Q: The target is a bacterial protein containing a methylated-DNA-[protein]-cysteine S-methyltransferase DNA binding domain, and the binder is an antibody Fv.

Target: MNKFTERTIKIILSIPAGKIMTYGQIARLAGNPRAARQVVRILHAISHIHHLPWHRVVNAKGEIAIKDDESRFIQVALLKKEGVEFDGNGRILMEKYLNEPDEIDFREKGS

Starting design: VH: QVQLVQSGAEVKKPGASVKVSCKAFGYTLTDHNVHWVRQAPGQGLEWVGWIDPKSGDTNYAQKFQGRVTMTRDTSISTAYMELSRLRSDDTAVYYCARTVFPMNLLVIWGQGTMVTVSS VL: DIQMTQSPSSVSASVGDRVTIACRASESVGEYLNWYQQRPGKAPQLLIYAADLLYSGVPSRFSGSGSGTDFTLTINSLQPEDFATYYCQQSYSEPLTFGGGTKLEIK

How does the binder sit?

A: All structures and binding outcomes here are computed, not measured. Numbering is sequential along each chain; binder residues carry VH or VL, and the rest are the target's. In CDR-H3, VH V100 to M103 lie against L43, H44, S47, W54, S71 and I74. VH R98 forms salt bridges with D68 and E70, as VL E31 and VL D52 do with K81. Each mutant is compared with its parent, the best design so far.

Q: VH H32 touches D68, VH R98 pairs with D68 and E70, and VH F101 contacts L43 and H44. Do VH H32K, R98Y and F101H together strengthen, weaken or preserve binding?

A: They preserve it, by this estimate. VH Y98 makes no steady contact, but VH K32 pairs with D68, perhaps compensating. VH H101 hydrogen-bonds to H44's backbone.

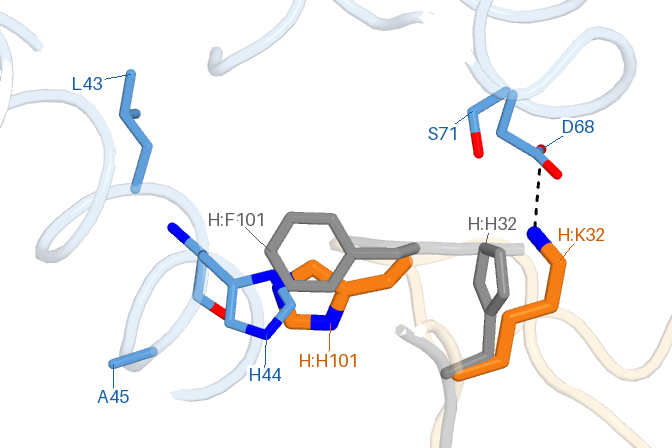
VH F101H and H32K (old gray, new orange) with target L43, H44, A45, D68 and S71 (blue). Throughout, dashed lines are the polar contacts of just the one model drawn; the text follows the consensus of the predictions, so the two can differ.

Q: VL Y92 rests on H51. Any benefit from VL Y92K with VH F101S?

A: No predicted benefit, no harm. VH S101 hydrogen-bonds to H44 and VL K92 keeps the backbone bond to H51, so both rings seem dispensable.

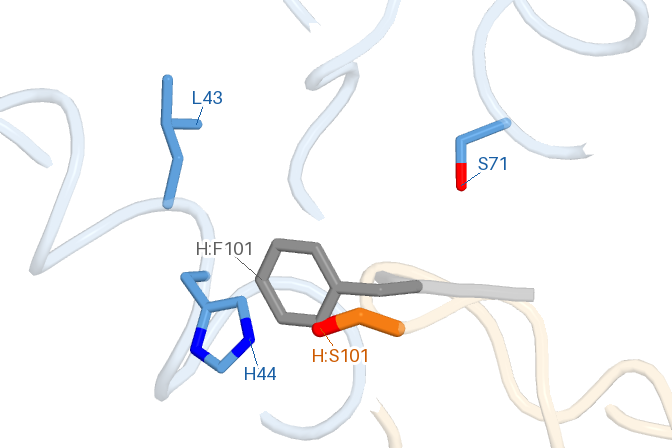
VH F101S with target L43, H44 and S71.

Q: Compare VH F101H alone, replacing the ring against L43 and H44, with the parent: which binds more tightly?

A: Neither; the predictions look equivalent. Histidine loses L43 but hydrogen-bonds to H44, plausibly an even trade.

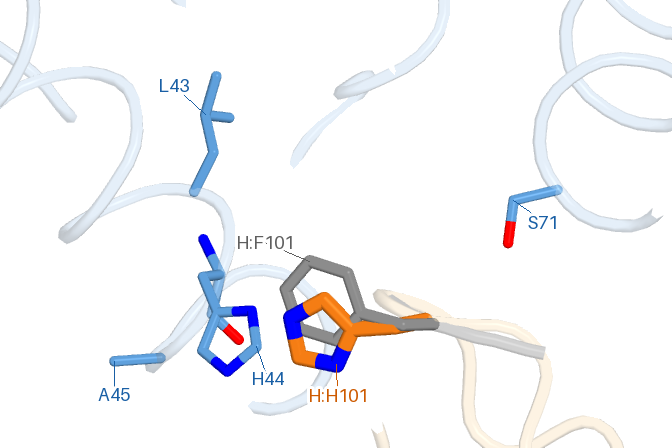
VH F101H with target L43, H44, A45 and S71.

Q: Suppose VH H32W and R98E replace both partners of D68. Is that an upgrade?

A: No, a large predicted downgrade. Tryptophan touches H44 and D68, but the salt bridges vanish, and D68 and E70 probably repel the glutamate.

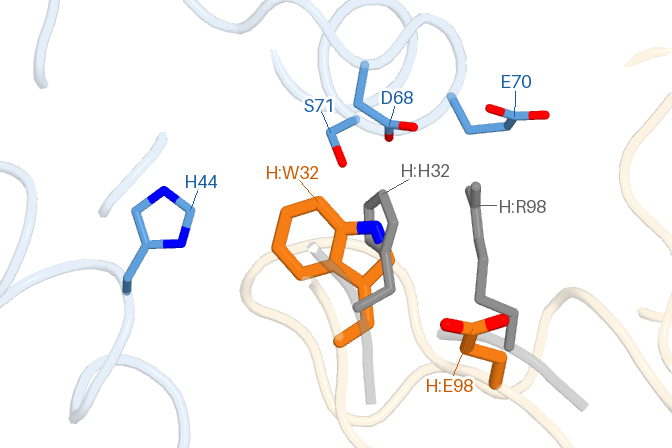
VH H32W and R98E with target H44, D68 and E70.

Q: What is your estimate for VH R98Y alone, replacing that salt-bridging arginine?

A: Predicted binding is preserved. Tyrosine hydrogen-bonds to D68, which may offset the lost charge pairing.

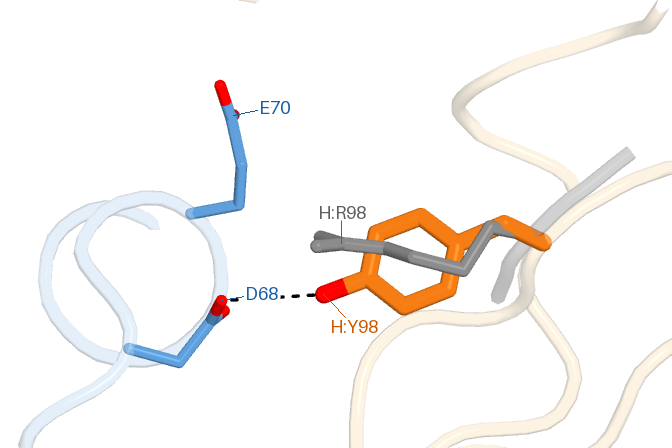
VH R98Y with target D68 and E70.

Q: Any benefit from VL Y92T, at the ring against H51?

A: Neither benefit nor harm is predicted. The backbone bond to H51 survives, suggesting the side chain matters little, although VH H32 and R98 lose their D68 contacts.

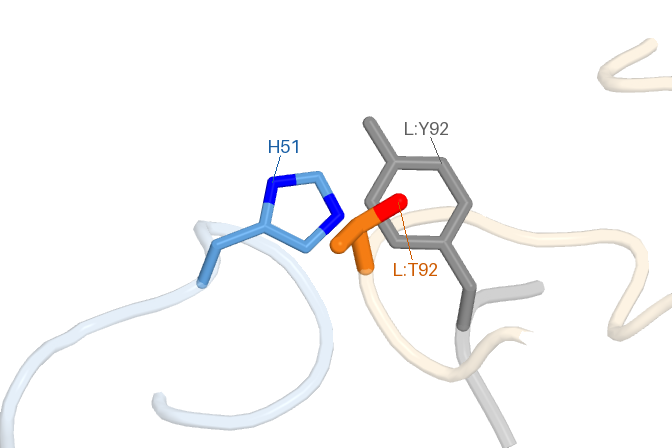
VL Y92T with target H51.

Q: Which binds more tightly, VH H32F or the parent with histidine against D68?

A: The mutant, by prediction, and it becomes the parent. Phenylalanine also rests on D68, so the contacts don't explain the gain.

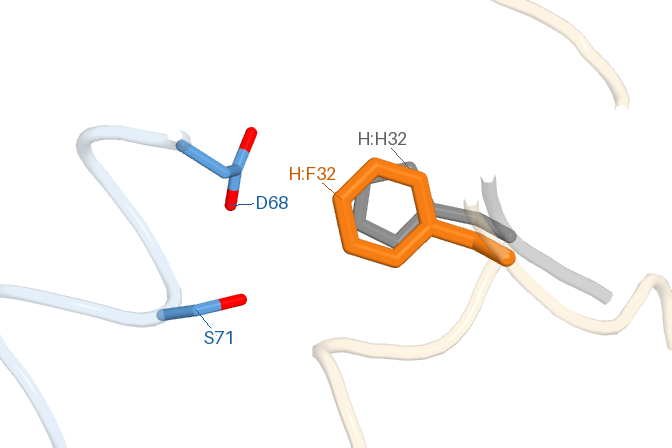
VH H32F with target D68 and S71.

Q: VH N33 has no steady contact, while VH P102 touches S47 and W54. Would VH N33Y with P102F be an upgrade?

A: Yes, a predicted upgrade, and both carry forward. VH Y33 lies against H44 and H48 and hydrogen-bonds to the backbone of H44 and A45. VH F102 covers L43, H44 and W54, taking over the first two from VH F101, while VH D52 and K54 now reach H44. The larger rings probably fill this surface better, though the credit is shared.

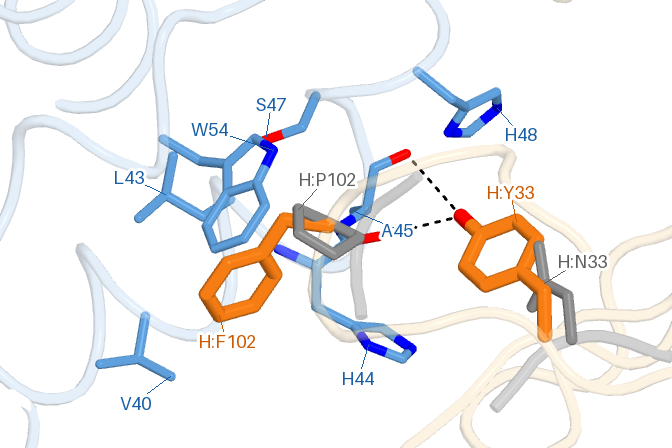
VH P102F and N33Y with target L43, H44, A45, H48 and W54.

Q: VH Y33 now holds H44, A45 and H48, and VH M103 touches W54. Does VH Y33N with M103S strengthen, weaken or preserve binding?

A: It weakens it, by this estimate. Both smaller residues only graze the target, and VH D52 and K54 stop packing against H44. Lost packing is the likely cost.

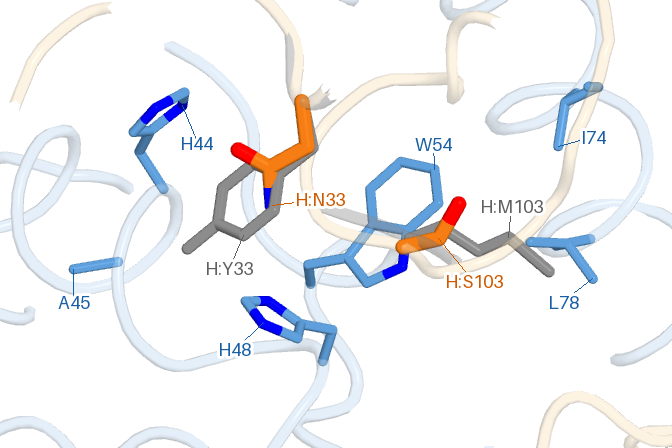
VH Y33N and M103S with target H44, H48 and W54.

Q: Any benefit from VH Y33G, at that same tyrosine, with VL E94T, where glutamate grazes H48?

A: None; the pair is a large predicted liability. Neither new residue makes steady contact, and VH D52 and K54 lose H44, suggesting the tyrosine supports its neighbours too.

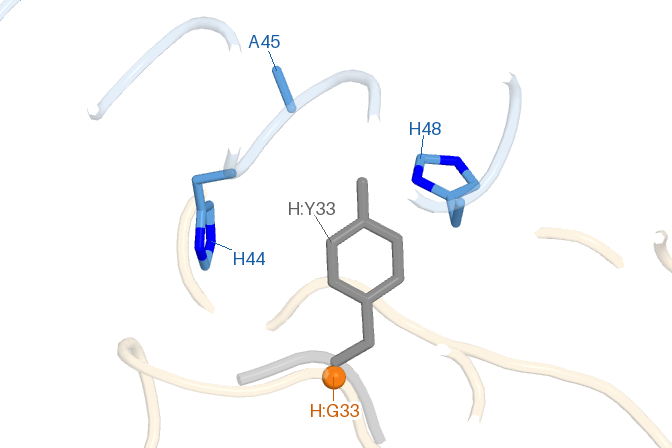
VH Y33G with target H44, A45 and H48.

Q: VH D52 hydrogen-bonds to H44, VH R98 pairs with D68, and VL E31 with K81. Which binds more tightly, the parent or a mutant with VH D52H, VH R98N and VL E31Q?

A: The parent, by a wide predicted margin. VH H52 bonds to H44's backbone and VL Q31 to K81, while VH N98 has no steady partner. Losing two salt bridges may be the cause, but no change is isolated.

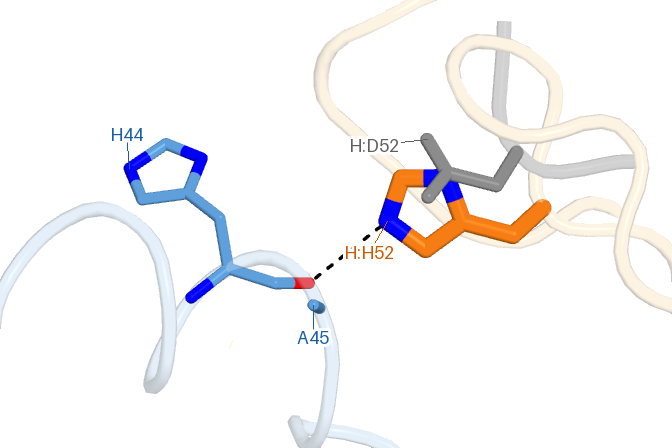
VH D52H with target H44 and A45.

Q: VH T30 skims H44, and VH R98 pairs with D68. Would VH T30L with R98Y be an upgrade?

A: No, a predicted downgrade. Leucine finds no steady contact, and tyrosine only brushes D68. Since VH R98Y is neutral in the starting design, either the salt bridge matters more now or the leucine carries a cost.

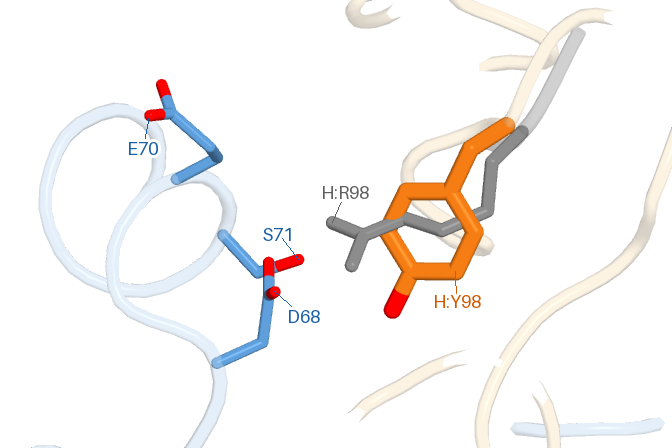
VH R98Y with target D68, E70 and S71.

Q: VH F101 now touches I66, with a backbone bond to S71; VH L106 has no steady contact, and VL S91 grazes H51. What is your estimate for VH F101A, VH L106M and VL S91Y together?

A: Predicted binding strengthens, making this the parent. VH A101 keeps the backbone bond and fits against W54 and S71, while VH F102 reaches I66. The other two changes add no contact, and a few contacts elsewhere disappear. Alanine may make room for the neighbouring ring, but cannot take sole credit.

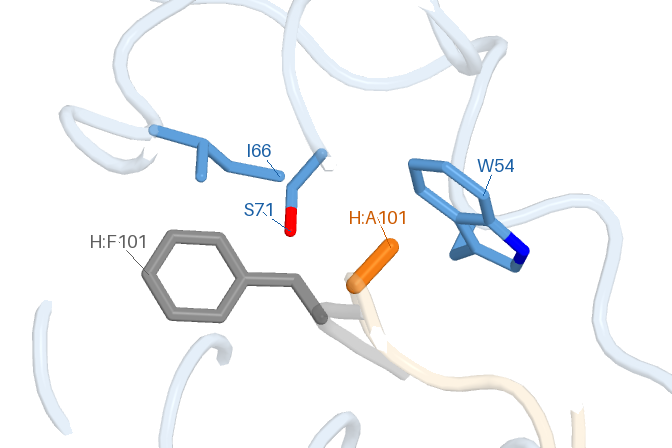
VH F101A with target W54, I66 and S71.

Q: VH F32 touches D68, VH Y33 holds H44 and H48, and VH F102 spans L43, H44, W54 and I66. Any benefit from VH F32Y, Y33N and F102P?

A: None; predicted binding is far worse. VH Y32 keeps D68, but VH N33 only skims H48, VH P102 reaches just S47 and W54, and VH D52 and K54 release H44. Uncovering the H44 patch is probably responsible.

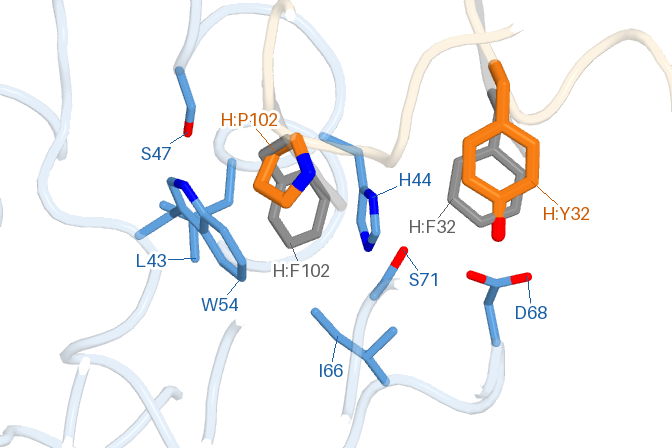
VH F102P and F32Y with target L43, H44, W54, I66 and D68.

Q: VH V100 lies against E70, S71 and I74, VH Y33 against H44 and H48, and VL E94 brushes H48. Which binds more tightly, the parent or a mutant with VH Y33D, VH V100F and VL E94Q?

A: The parent, by far, in the prediction. The mutant cannot be placed reliably on the target, so contacts offer no explanation.

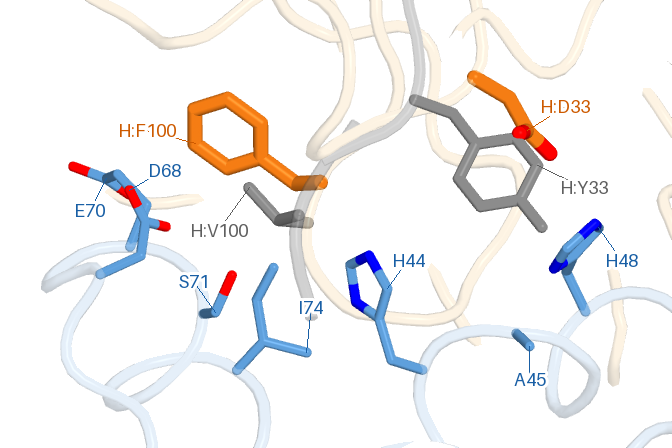
VH V100F and Y33D with target H44, H48, E70, S71 and I74.

Q: Which design comes out best overall?

A: The one carrying VH H32F, N33Y, F101A, P102F and L106M with VL S91Y. It is predicted to bind far better than the start, with a confidently modelled interface.

Its sequence: VH: QVQLVQSGAEVKKPGASVKVSCKAFGYTLTDFYVHWVRQAPGQGLEWVGWIDPKSGDTNYAQKFQGRVTMTRDTSISTAYMELSRLRSDDTAVYYCARTVAFMNLMVIWGQGTMVTVSS VL: DIQMTQSPSSVSASVGDRVTIACRASESVGEYLNWYQQRPGKAPQLLIYAADLLYSGVPSRFSGSGSGTDFTLTINSLQPEDFATYYCQQYYSEPLTFGGGTKLEIK

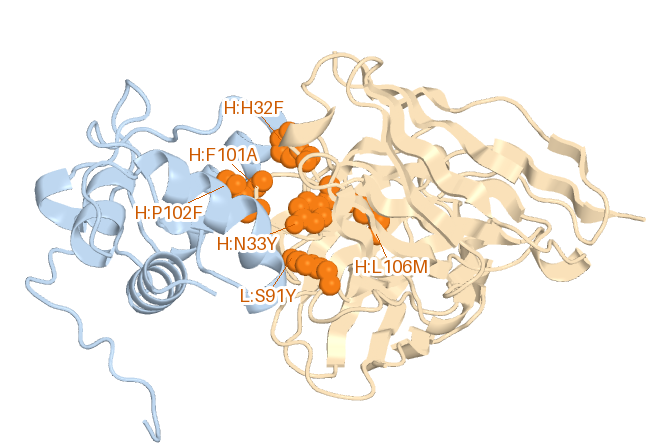
The final complex, target pale blue and binder pale orange, with changed side chains as orange spheres.

Q: What does this target want from a binder?

A: The predictions favor aromatic coverage around H44: tyrosine at VH 33, supported by VH D52 and K54, and phenylalanine at VH 102 reaching L43, W54 and I66. Beside D68, they favor phenylalanine over histidine at VH 32. The best design also keeps VH R98 paired with D68, VH V100 against I74, VH M103 against W54, and acidic VL 31 and 52 beside K81.

VH 101 and VL 92 tolerate varied side chains. The things to avoid, judging from combined changes, are small residues at VH 33, returning proline to VH 102, an acid at VH 98, and giving up several salt bridges at once.